Client: Two sequences to start. The target is a ribonuclease H from Microscilla, possibly one domain of the full protein: MILTIYTDGACHPPSQTGAWAALIFAANNEEDTLLQGIVTHTTHQRMELTAAIEALYYAEKKAMPLSTVALYTDSQYVADLPTRRKKIVQGNFITKKGNLRQNTDLLQVFFGLLDRVEVELYKVKAHQKQGDLPNHNRRVDKWVRKVLREHLRS
The starting binder is a 78-residue minibinder: MSEELKKYKKNYEELKKYVKKIGDKELKELLKEFKKAVEKYEKGKISLDKLHNASERILNFVNDDYGEKDFVEFLRSQ

Predicted structure:
């Protein structure tokens, strides 16, 4: 395993403005890489999924000699997607109510990336307590919230 | 019983009624996993975080496949 990735997203629903971030560590490089962005007309789930997508695009560009990407998220929605994929695809992205599934545009991209990048998704605790060891999920959570807050203030 | 356990037991009972109405096979399986998580948490066998994850999984499924308002509107009709 040569890339370890921590993702998070945040959204301010009244303005529909969100932020996403990904903190990336390469096994052969001790320096971290931080990806981030601001998106309008979005939701919290879209930001969590966008963070994962952008991280996997980065991993795809860095591919050789990747053996596995470990992607850590506090989003149960994102973490469950590999398990739910078969149902979603077999239903042609149509919900049980007969509507086009929310986030279908991003889901199609994400599923394509799962086929092109060898990745394992890990669900981590949301809002973890501080401990003796570094907690990169807490770092990315604080960072994405800071980025969003600063953007909204400007 | 703890305030957290009371909340999750109430959520389970509300979801149980909803899942019975809908009849979705996948929802029934998620409800079983949520019930097991409540029981394990009560016995001290799993963390609150694991119980929360099981709850979030079924709620996310409902919201994703049936819509955010569908469950809320069901509860109001009870």
């Amino acid at each position: 395993m040569i890339l370890t990735i921590y993702t998070d997203g945040a959204c301010h629903p009244p303005s529909q403005t969100g932020a996403w971030a990904a903190l990336i560590f390469a096994a052969n490089n001790e320096e971290d890489t931080l990806l981030q962005g601001i998106v309008t007309h979005t939701t919290h789930q879209r930001m969590e999924l966008t963070a994962a997508i952008e991280a996997l695009y980065y991993a795809e560009k860095k591919a050789m000699p990747l053996s596995t990407v470990a992607l850590y998220t506090d989003s149960q929605y994102v973490a469950d997607l590999p398990t739910r994929r078969k149902k979603i695809v077999q239903g042609n992205f149509i919900t049980k109510k007969g509507n086009l599934r929310q986030n279908t545009d991003l889901l199609q991209v994400f599923f394509g990336l799962l086929d092109r990048v060898e990745v394992e998704l890990y669900k981590v605790k949301a809002h973890q307590k501080q401990g003796d060891l570094p907690n990169h999920n807490r770092r990315v959570d604080k960072w994405v919230r800071k980025v969003l807050r600063e953007h909204l203030r400007s | 019983m703890s305030e957290e356990l009371k909340k999750y037991k109430k959520n389970y009972e509300e979801l149980k009624k909803y899942v019975k109405k809908i009849g979705d096979k996948e929802l029934k399986e998620l409800l079983k996993e949520f019930k097991k998580a409540v029981e394990k948490y009560e016995k001290g066998k799993i963390s609150l975080d694991k119980l929360h994850n099981a709850s979030e999984r079924i709620l996310n499924f409902v919201n994703d496949d049936y819509g955010e308002k569908d469950f809320v509107e069901f509860l109001r009709s009870q």
Where on the target does the binder sit?

Consultant: On a largely basic surface. The target offers R84 and K87 from a helix, K96, K97 and R101 from a loop region, and K123 and K125 further along. Beside them lies a more polar patch with Q45, Q76, Y77 and D80. Most of the binder's contacts come from its third helix. There, D64 and D65 form salt bridges with the target's arginines, F61 lies against R84 and K87, and Y66 covers K96 and K97. R57 pairs with the target's D80, E56 leans on Q76, N53 hydrogen-bonds to K123, and D49 sits against K125. Outside that helix, the binder's D24, E26 and D70 each form a salt bridge with a target lysine.

Client: How far can the answers be trusted?

Consultant: As computation only: the structures are modelled, and each effect comes from comparing a prediction model's interface scores, not from an experiment. The starting binder is the first reference, and a candidate replaces it only if it is predicted to be better.

Client: Take N53→Y/F61→V first. In the binder, N53 hydrogen-bonds to the target's K123 and rests on it, while F61 covers R84 and K87. Is binding to the target preserved in this variant?

Consultant: No, predicted binding is reduced, so the reference stays as it is. Y53 still lies against the target's K123 but loses the hydrogen bond, and V61 reaches only R84. E26 gains a salt bridge with R84, but those from D24 to K96 and from D70 to K97 disappear. Valine's smaller side chain probably covers less of the target, though the two mutations can't be separated.

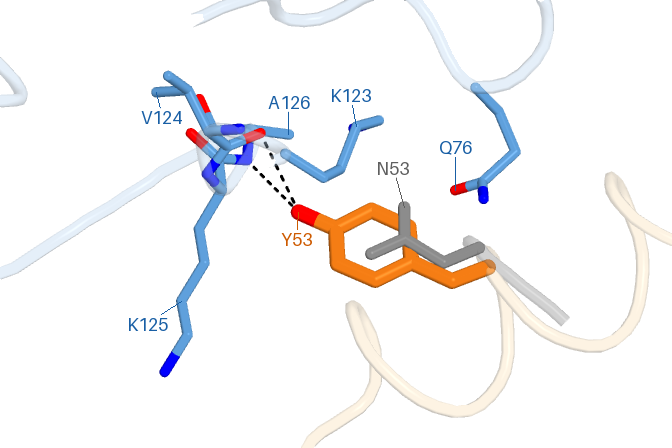
Close-up of N53→Y, with the old side chain in gray, the new one in orange and the target's Q76, K123, V124, K125 and A126 in blue. Dashes in these pictures mark polar contacts in a single prediction; some don't hold up in repeat predictions, and the text doesn't count them.

Client: Next, N60→L/F61→Q/D65→Y. N60 only grazes the target's Q45, Q76 and Y77. F61 covers R84 and K87, and D65 forms salt bridges with R84, K87 and R101 while lying against K96. Does this undermine what the reference already does well?

Consultant: Yes, it is predicted to undermine it badly, and the reference is unchanged. The model no longer places the binder with confidence, so there are no new contacts to interpret. One likely factor is D65→Y, which removes a negative charge facing three basic target residues, but the other two mutations may contribute.

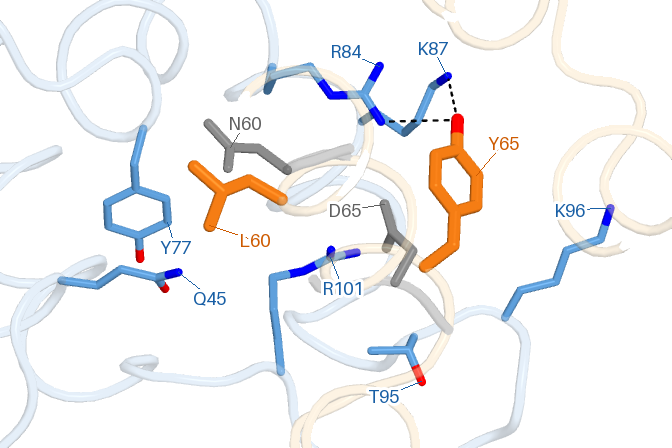
Close-up of D65→Y and N60→L, with the target's Q45, Y77, R84, K87, T95, K96 and R101.

Client: Now K25→E/E26→D, on the second helix. K25 has no steady contact with the target, and E26 pairs with K87. Which way does binding move?

Consultant: Upward: predicted binding improves, and both mutations are carried into the reference. D26 now forms salt bridges with two target lysines, K87 and K96. Elsewhere, F61 shifts from R84 and K87 to K96, and D64 gains a hydrogen bond to Q45 but no longer lies against R101. The second lysine partner may explain the gain. E25 still touches nothing steadily, though its added negative charge could also suit a basic target.

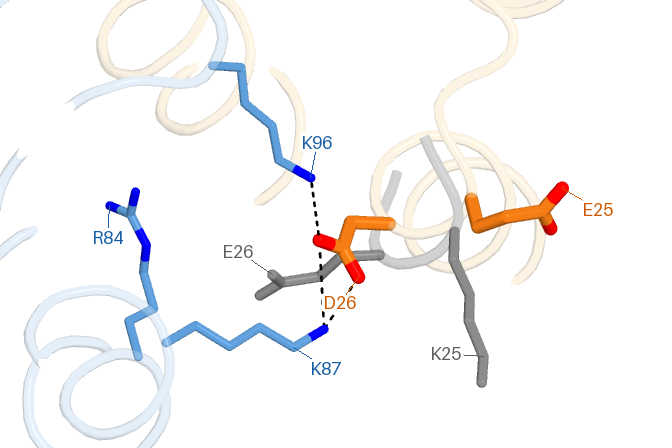
Close-up of E26→D and K25→E, with the target's R84, K87 and K96.

Client: On that new reference, consider D64→E/D65→N. D64 bonds to the target's Q45, lies against Y77 and pairs with R84. D65 pairs with R84 and R101, and it rests on K96 and shares a backbone-to-backbone hydrogen bond with it. Harmful or helpful?

Consultant: Harmful, and by a wide margin in the prediction, so the reference holds. The modelled complex loses its dependable placement. D64→E keeps the negative charge, whereas D65→N gives one up opposite two target arginines. That makes the asparagine a plausible culprit, but not a proven one.

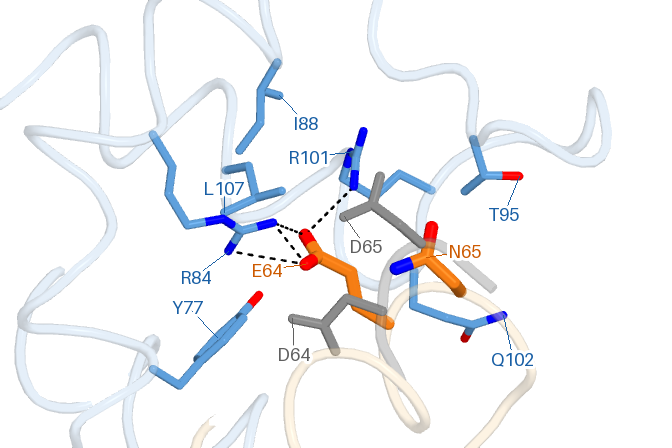
Close-up of D64→E and D65→N, with the target's Y77, R84, I88, T95, R101, Q102 and L107.

Client: What about K45→E/D65→E/F71→Y? K45 and F71 make no steady contact with the target, and D65 has the contacts just described. Is binding preserved?

Consultant: Preserved and improved, according to the prediction. All three mutations join the reference. E65 keeps its salt bridges with the target's R84 and R101, and its side chain now also hydrogen-bonds to the backbone of K96. Its own backbone bonds to that of K97. Around it, D64 adds a salt bridge with R101 but loses its bond to Q45, D26 settles against K96, and Y66 trades packing on K97 for a backbone hydrogen bond to it. Glutamate's longer acidic side chain may suit this spot, but E45 and Y71, still without steady contacts, can't be ruled out as contributors.

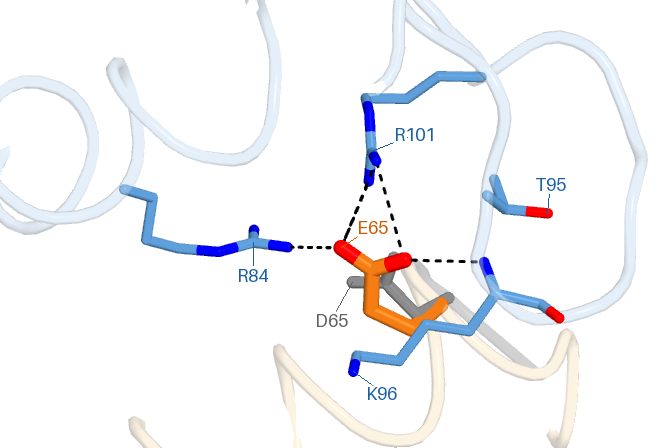
Close-up of D65→E, with the target's R84, T95, K96 and R101.

Client: Then E56→D/R57→Q/Y66→L. E56 leans on the target's Q76, and R57 lies along Q76 and D80. Y66 covers K96 and bonds to K97 through its backbone. Does this undermine the reference?

Consultant: Yes, severely in the prediction, and the reference stays put. No reliable arrangement of the two proteins emerges. E56→D keeps its charge, but R57→Q loses a positive charge near the target's acidic D80, and Y66→L loses an aromatic ring over K96. Either loss could matter, and this candidate can't say which.

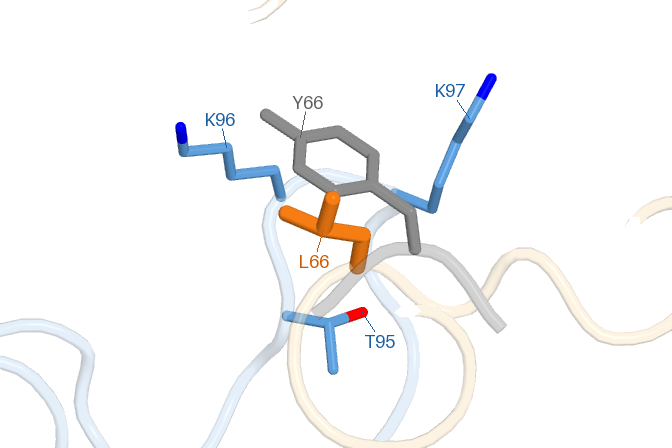
Close-up of Y66→L, with the target's T95, K96 and K97.

Client: Try L51→A/K69→G, two positions with no steady target contact. Which direction does binding take?

Consultant: No directional change: the candidate is predicted to bind about as well as the reference, which isn't replaced. A51 and G69 remain without steady contacts. Small shifts elsewhere seem to offset one another. D49 and E56 gain salt bridges with the target's K125 and K123, and N60 reaches Q76, while D26 loses its packing on K96 and N53 its packing on K123.

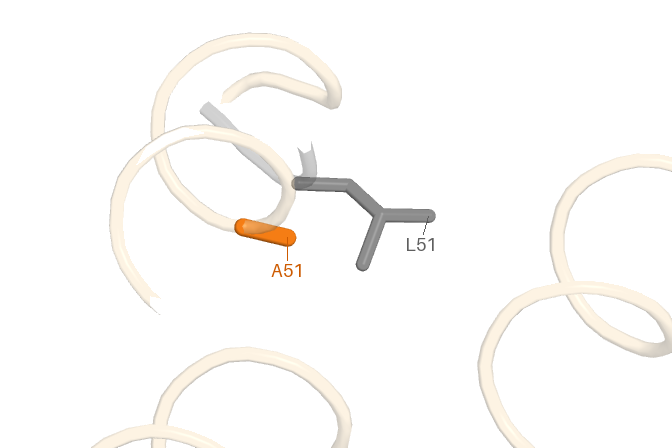
Close-up of L51→A, with no target residue close enough to be drawn.

Client: D49→W/E56→L/E65→W comes next. D49 rests against the target's K125, and E56 against Q76. E65 pairs with R84 and R101 and bonds to the backbones of K96 and K97. Helpful or harmful?

Consultant: Harmful, with a large predicted loss, so the reference remains. The model can't settle on a placement. All three mutations remove an acid from a binder that faces a mostly basic surface, which is a likely reason for the collapse, though their shares are unknown.

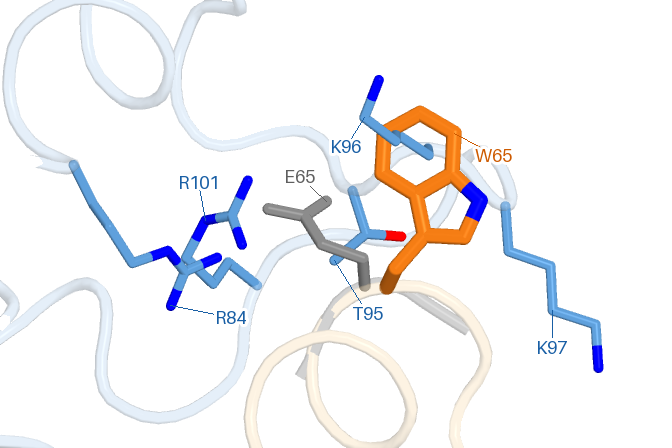
Close-up of E65→W, laid onto the earlier design's pose, with the target's R84, T95, K96, K97 and R101.

Client: And E14→D/E68→K? Neither residue has a steady contact with the target. Is binding preserved?

Consultant: Yes, essentially preserved in the prediction, with no change of reference. The new side chains don't touch the target steadily either. F61 and D64 now also lie against R84, and D70 regains a salt bridge with K97, yet these extras bring no clear predicted gain. The contacts alone don't explain why.

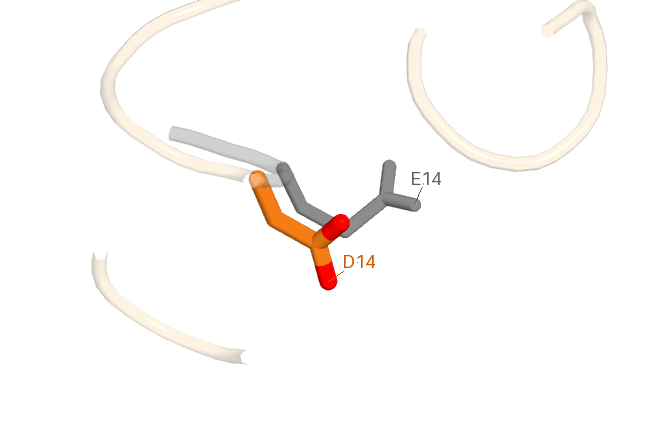
Close-up of E14→D, with no target residue close enough to be drawn.

Client: Consider D49→E/R57→M/E65→Q. D49 sits against the target's K125, R57 against Q76 and D80, and E65 holds R84, R101 and K96. Does the set undermine the reference?

Consultant: Yes, heavily, by the model's estimate, and the reference is kept. The interface can no longer be placed reliably. D49→E preserves its charge, so suspicion falls more on the other two: methionine removes a positive charge near D80, and glutamine a negative one facing two arginines.

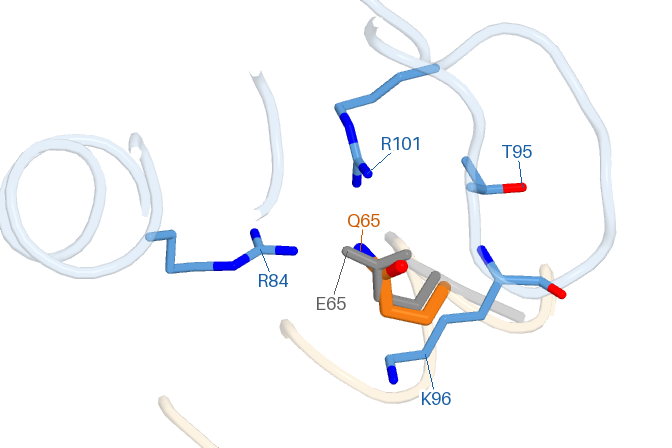
Close-up of E65→Q, laid onto the earlier design's pose, with the target's R84, T95, K96 and R101.

Client: Here is E14→D again, now as E14→D/E33→Q. E33 doesn't touch the target steadily either. Which way does binding go?

Consultant: Neither way: predicted binding is about level, and the reference stands. D14 and Q33 remain clear of steady contact. D64 again reaches R84 and D70 again pairs with K97, without a clear predicted benefit. Being away from the target probably makes these positions tolerant.

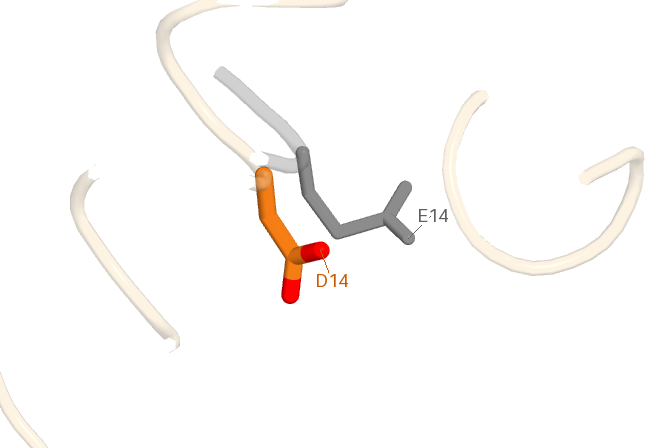
Close-up of E14→D, with no target residue close enough to be drawn.

Client: Now E56→Q/N60→Q/F61→D. E56 leans on the target's Q76, N60 grazes Q45, Q76 and Y77, and F61 lies over K96. Is this harmful or helpful?

Consultant: Harmful, and strongly so in the prediction; the reference is retained. Yet the contacts look respectable. D61 forms salt bridges with the target's R84 and K87, Q60 rests on Y77, and Q56 still touches Q76. D26 does lose its packing on K96, and N53 its packing on K123. Losing F61's aromatic bulk may cost more than the new charge pairs return, but the contacts don't fully explain so large a drop.

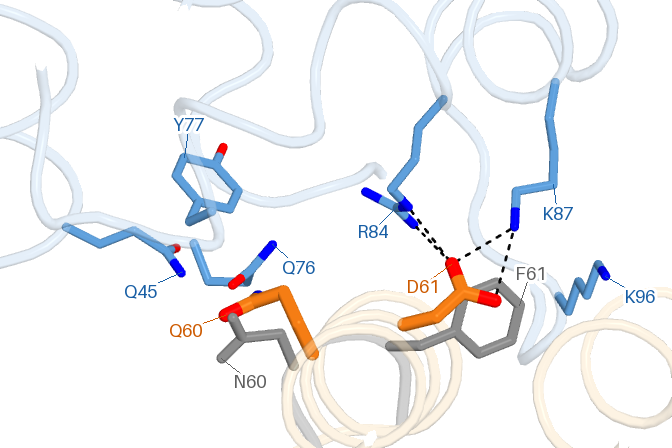
Close-up of F61→D and N60→Q, with the target's Q45, Q76, Y77, R84, K87 and K96.

Client: R57→Q/D64→R/E65→D: R57 lies along the target's Q76 and D80, D64 pairs with R84 and R101, and E65 pairs with the same arginines and holds K96. Is binding preserved?

Consultant: No, it is greatly reduced in the prediction, and the reference doesn't move. The binder's position becomes uncertain. D64→R puts a positive charge opposite two target arginines, so repulsion is a likely contributor. R57→Q may add to it.

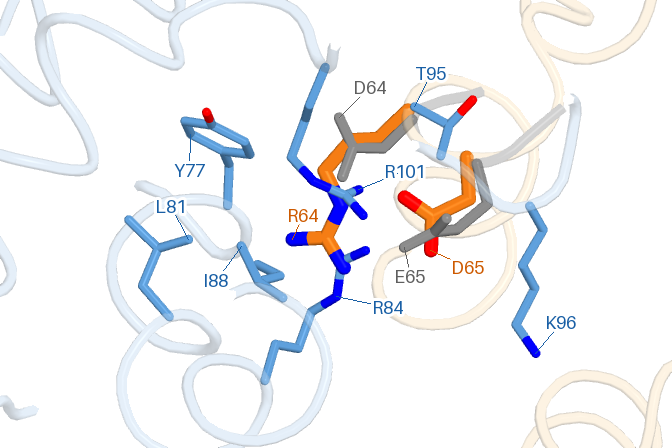
Close-up of E65→D and D64→R, laid onto the earlier design's pose, with the target's Y77, L81, R84, I88, T95, K96 and R101.

Client: What of F61→G/D64→Q/E65→D? F61 covers the target's K96, and D64 and E65 both pair with R84 and R101. Does that undermine the reference?

Consultant: Yes, by a large predicted margin, leaving the reference as before. Again the model finds no trustworthy arrangement. Glycine gives up all of the aromatic surface, and glutamine gives up a charge facing the arginines. Either could be damaging, and they aren't tested apart.

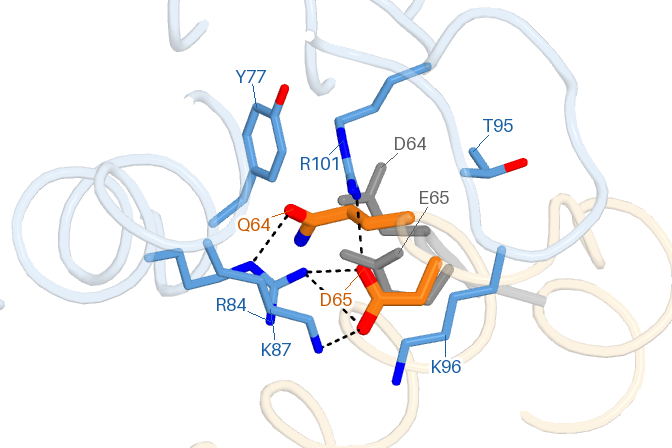
Close-up of E65→D and D64→Q, with the target's Y77, R84, K87, T95, K96 and R101.

Client: A pair on the polar side: R57→Q/N60→D. R57 touches the target's Q76 and D80, and N60 makes only slight contact with Q45, Q76 and Y77. What direction?

Consultant: Downward: binding is predicted to deteriorate sharply, so nothing is carried forward. The pose is lost. R57→Q removes a positive charge near the target's D80, while N60→D adds a negative one on the same side of the interface. Both changes could be unfavorable there, but the pair doesn't show which matters more.

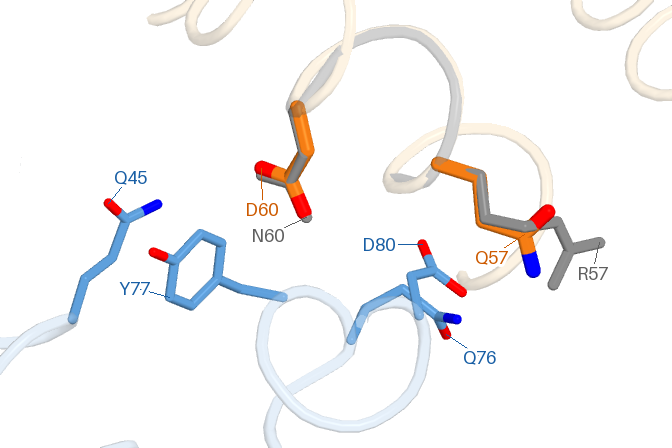
Close-up of R57→Q and N60→D, laid onto the earlier design's pose, with the target's Q45, Q76, Y77 and D80.

Client: E65→K/Y66→N? E65 pairs with the target's R84 and R101, and Y66 covers K96 and bonds to K97 through its backbone. Harmful or helpful?

Consultant: Harmful, with a steep predicted fall; the reference is untouched. The model offers no convincing placement. Lysine reverses the charge at 65, so it would probably repel the two arginines. The loss of the tyrosine ring may also count.

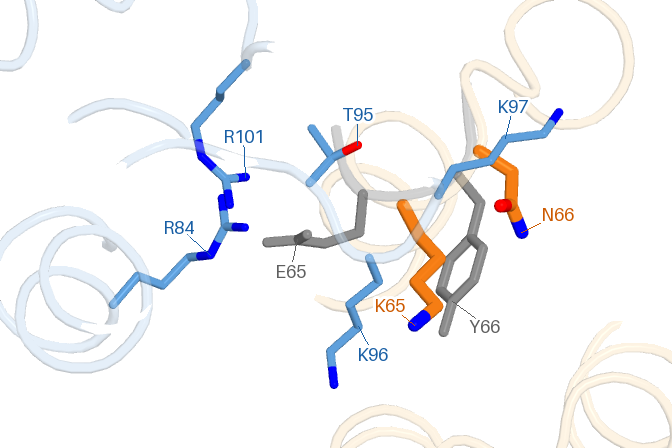
Close-up of E65→K and Y66→N, laid onto the earlier design's pose, with the target's R84, T95, K96, K97 and R101.

Client: Then D64→Y/E65→D, where both original residues form salt bridges with the target's R84 and R101. Is binding preserved?

Consultant: No, it is much reduced in the prediction, and the reference stays. Confidence in the placement is gone. Aspartate at 65 was already part of an earlier reference with a modelled interface, so D64→Y, which loses a negative charge, is the likelier cause. That remains an inference, because neither mutation is tried alone.

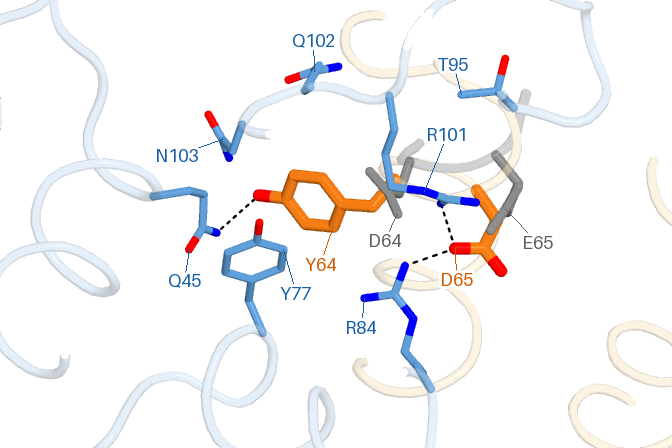
Close-up of E65→D and D64→Y, with the target's Q45, Y77, R84, T95, R101, Q102 and N103.

Client: N53→H/E65→Q/Y66→Q touches three contact positions. N53 bonds to the target's K123, E65 pairs with R84 and R101, and Y66 lies on K96. Does it undermine the reference?

Consultant: Yes, very markedly on the model's reckoning, and the reference is kept. No dependable interface is left to read. E65→Q removes the charge facing the arginines and Y66→Q removes the ring over K96, so both are reasonable suspects. The part played by H53 is unclear.

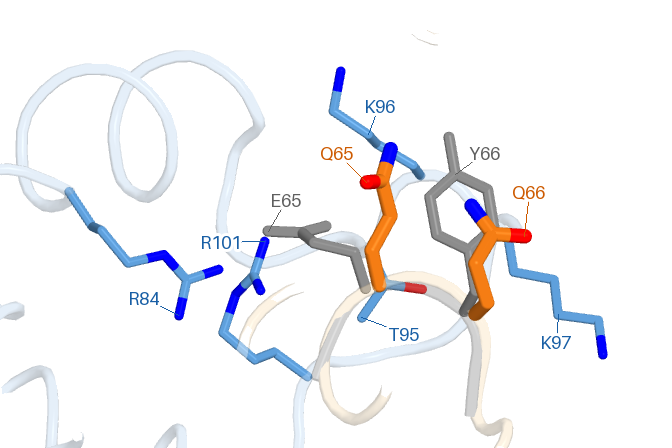
Close-up of E65→Q and Y66→Q, laid onto the earlier design's pose, with the target's R84, T95, K96, K97 and R101.

Client: And F61→W/Y66→D? Both original residues lie over the target's K96, and Y66 also bonds to K97 through its backbone. Which way?

Consultant: Downward, with a large predicted deterioration, so the reference stands. The modelled pose isn't reliable. An acid at 66 might seem suited to lysines, but it gives up the aromatic ring, which may matter more. Tryptophan keeps an aromatic group at 61 but is bulkier, and its effect can't be isolated.

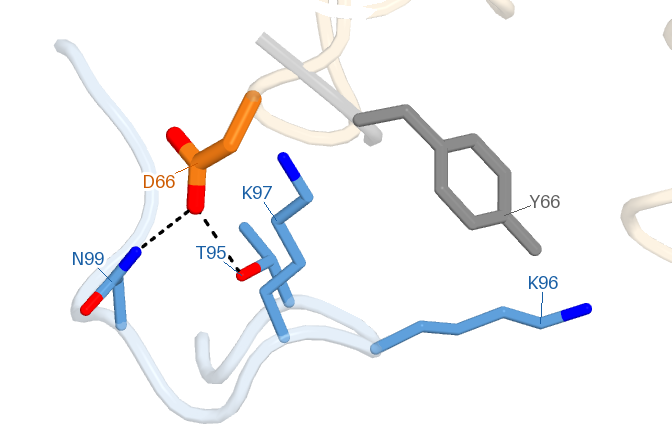
Close-up of Y66→D, with the target's T95, K96, K97 and N99.

Client: Which design is the overall best, then?

Consultant: The reference carrying K25→E, E26→D, K45→E, D65→E and F71→Y. It is predicted to be far better than the starting binder, with a confident modelled interface, though real binding is untested. Its sequence is: MSEELKKYKKNYEELKKYVKKIGDEDLKELLKEFKKAVEKYEKGEISLDKLHNASERILNFVNDEYGEKDYVEFLRSQ

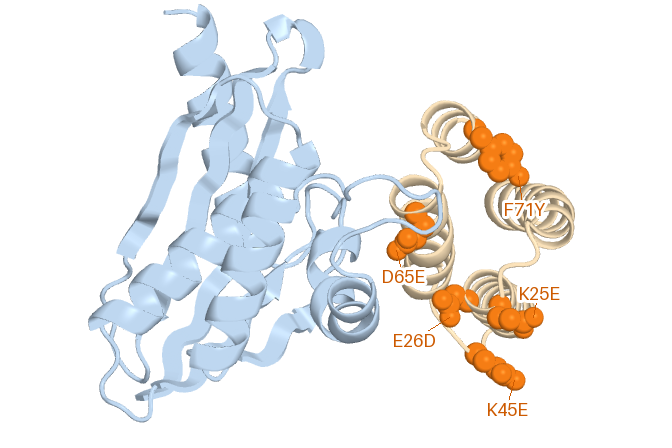
The whole final complex, with the target in pale blue, the binder in pale orange and the side chains that differ from the start as orange spheres.

Client: What does this target want from a binder?

Consultant: The predictions favor acids facing its basic surface. At 65, aspartate works and glutamate appears in the better design, while every candidate with a neutral or positive residue there falls far behind. At 64, keep aspartate: all the replacements fail, though always alongside other mutations. At 26, aspartate reaches both K87 and K96 on the target.

The predictions also favor aromatic residues at 61 and 66. Phenylalanine at 61 outlasts valine, glutamine, aspartate, glycine and tryptophan, and tyrosine at 66 outlasts leucine, asparagine, glutamine and aspartate. On the polar side, keep the positive R57 near the target's D80, since no candidate that loses it holds up. N53, E56 and N60 are also best left alone, and so is D49 beside K125, but the evidence there is weaker because their changes always come with others.

Avoid positive charge opposite R84 and R101, and don't assume that a new salt bridge repays a lost aromatic, as F61→D warns. Positions without steady target contact, such as 14, 33, 51, 68 and 69, tolerate the changes tried, so they offer freedom but little predicted gain.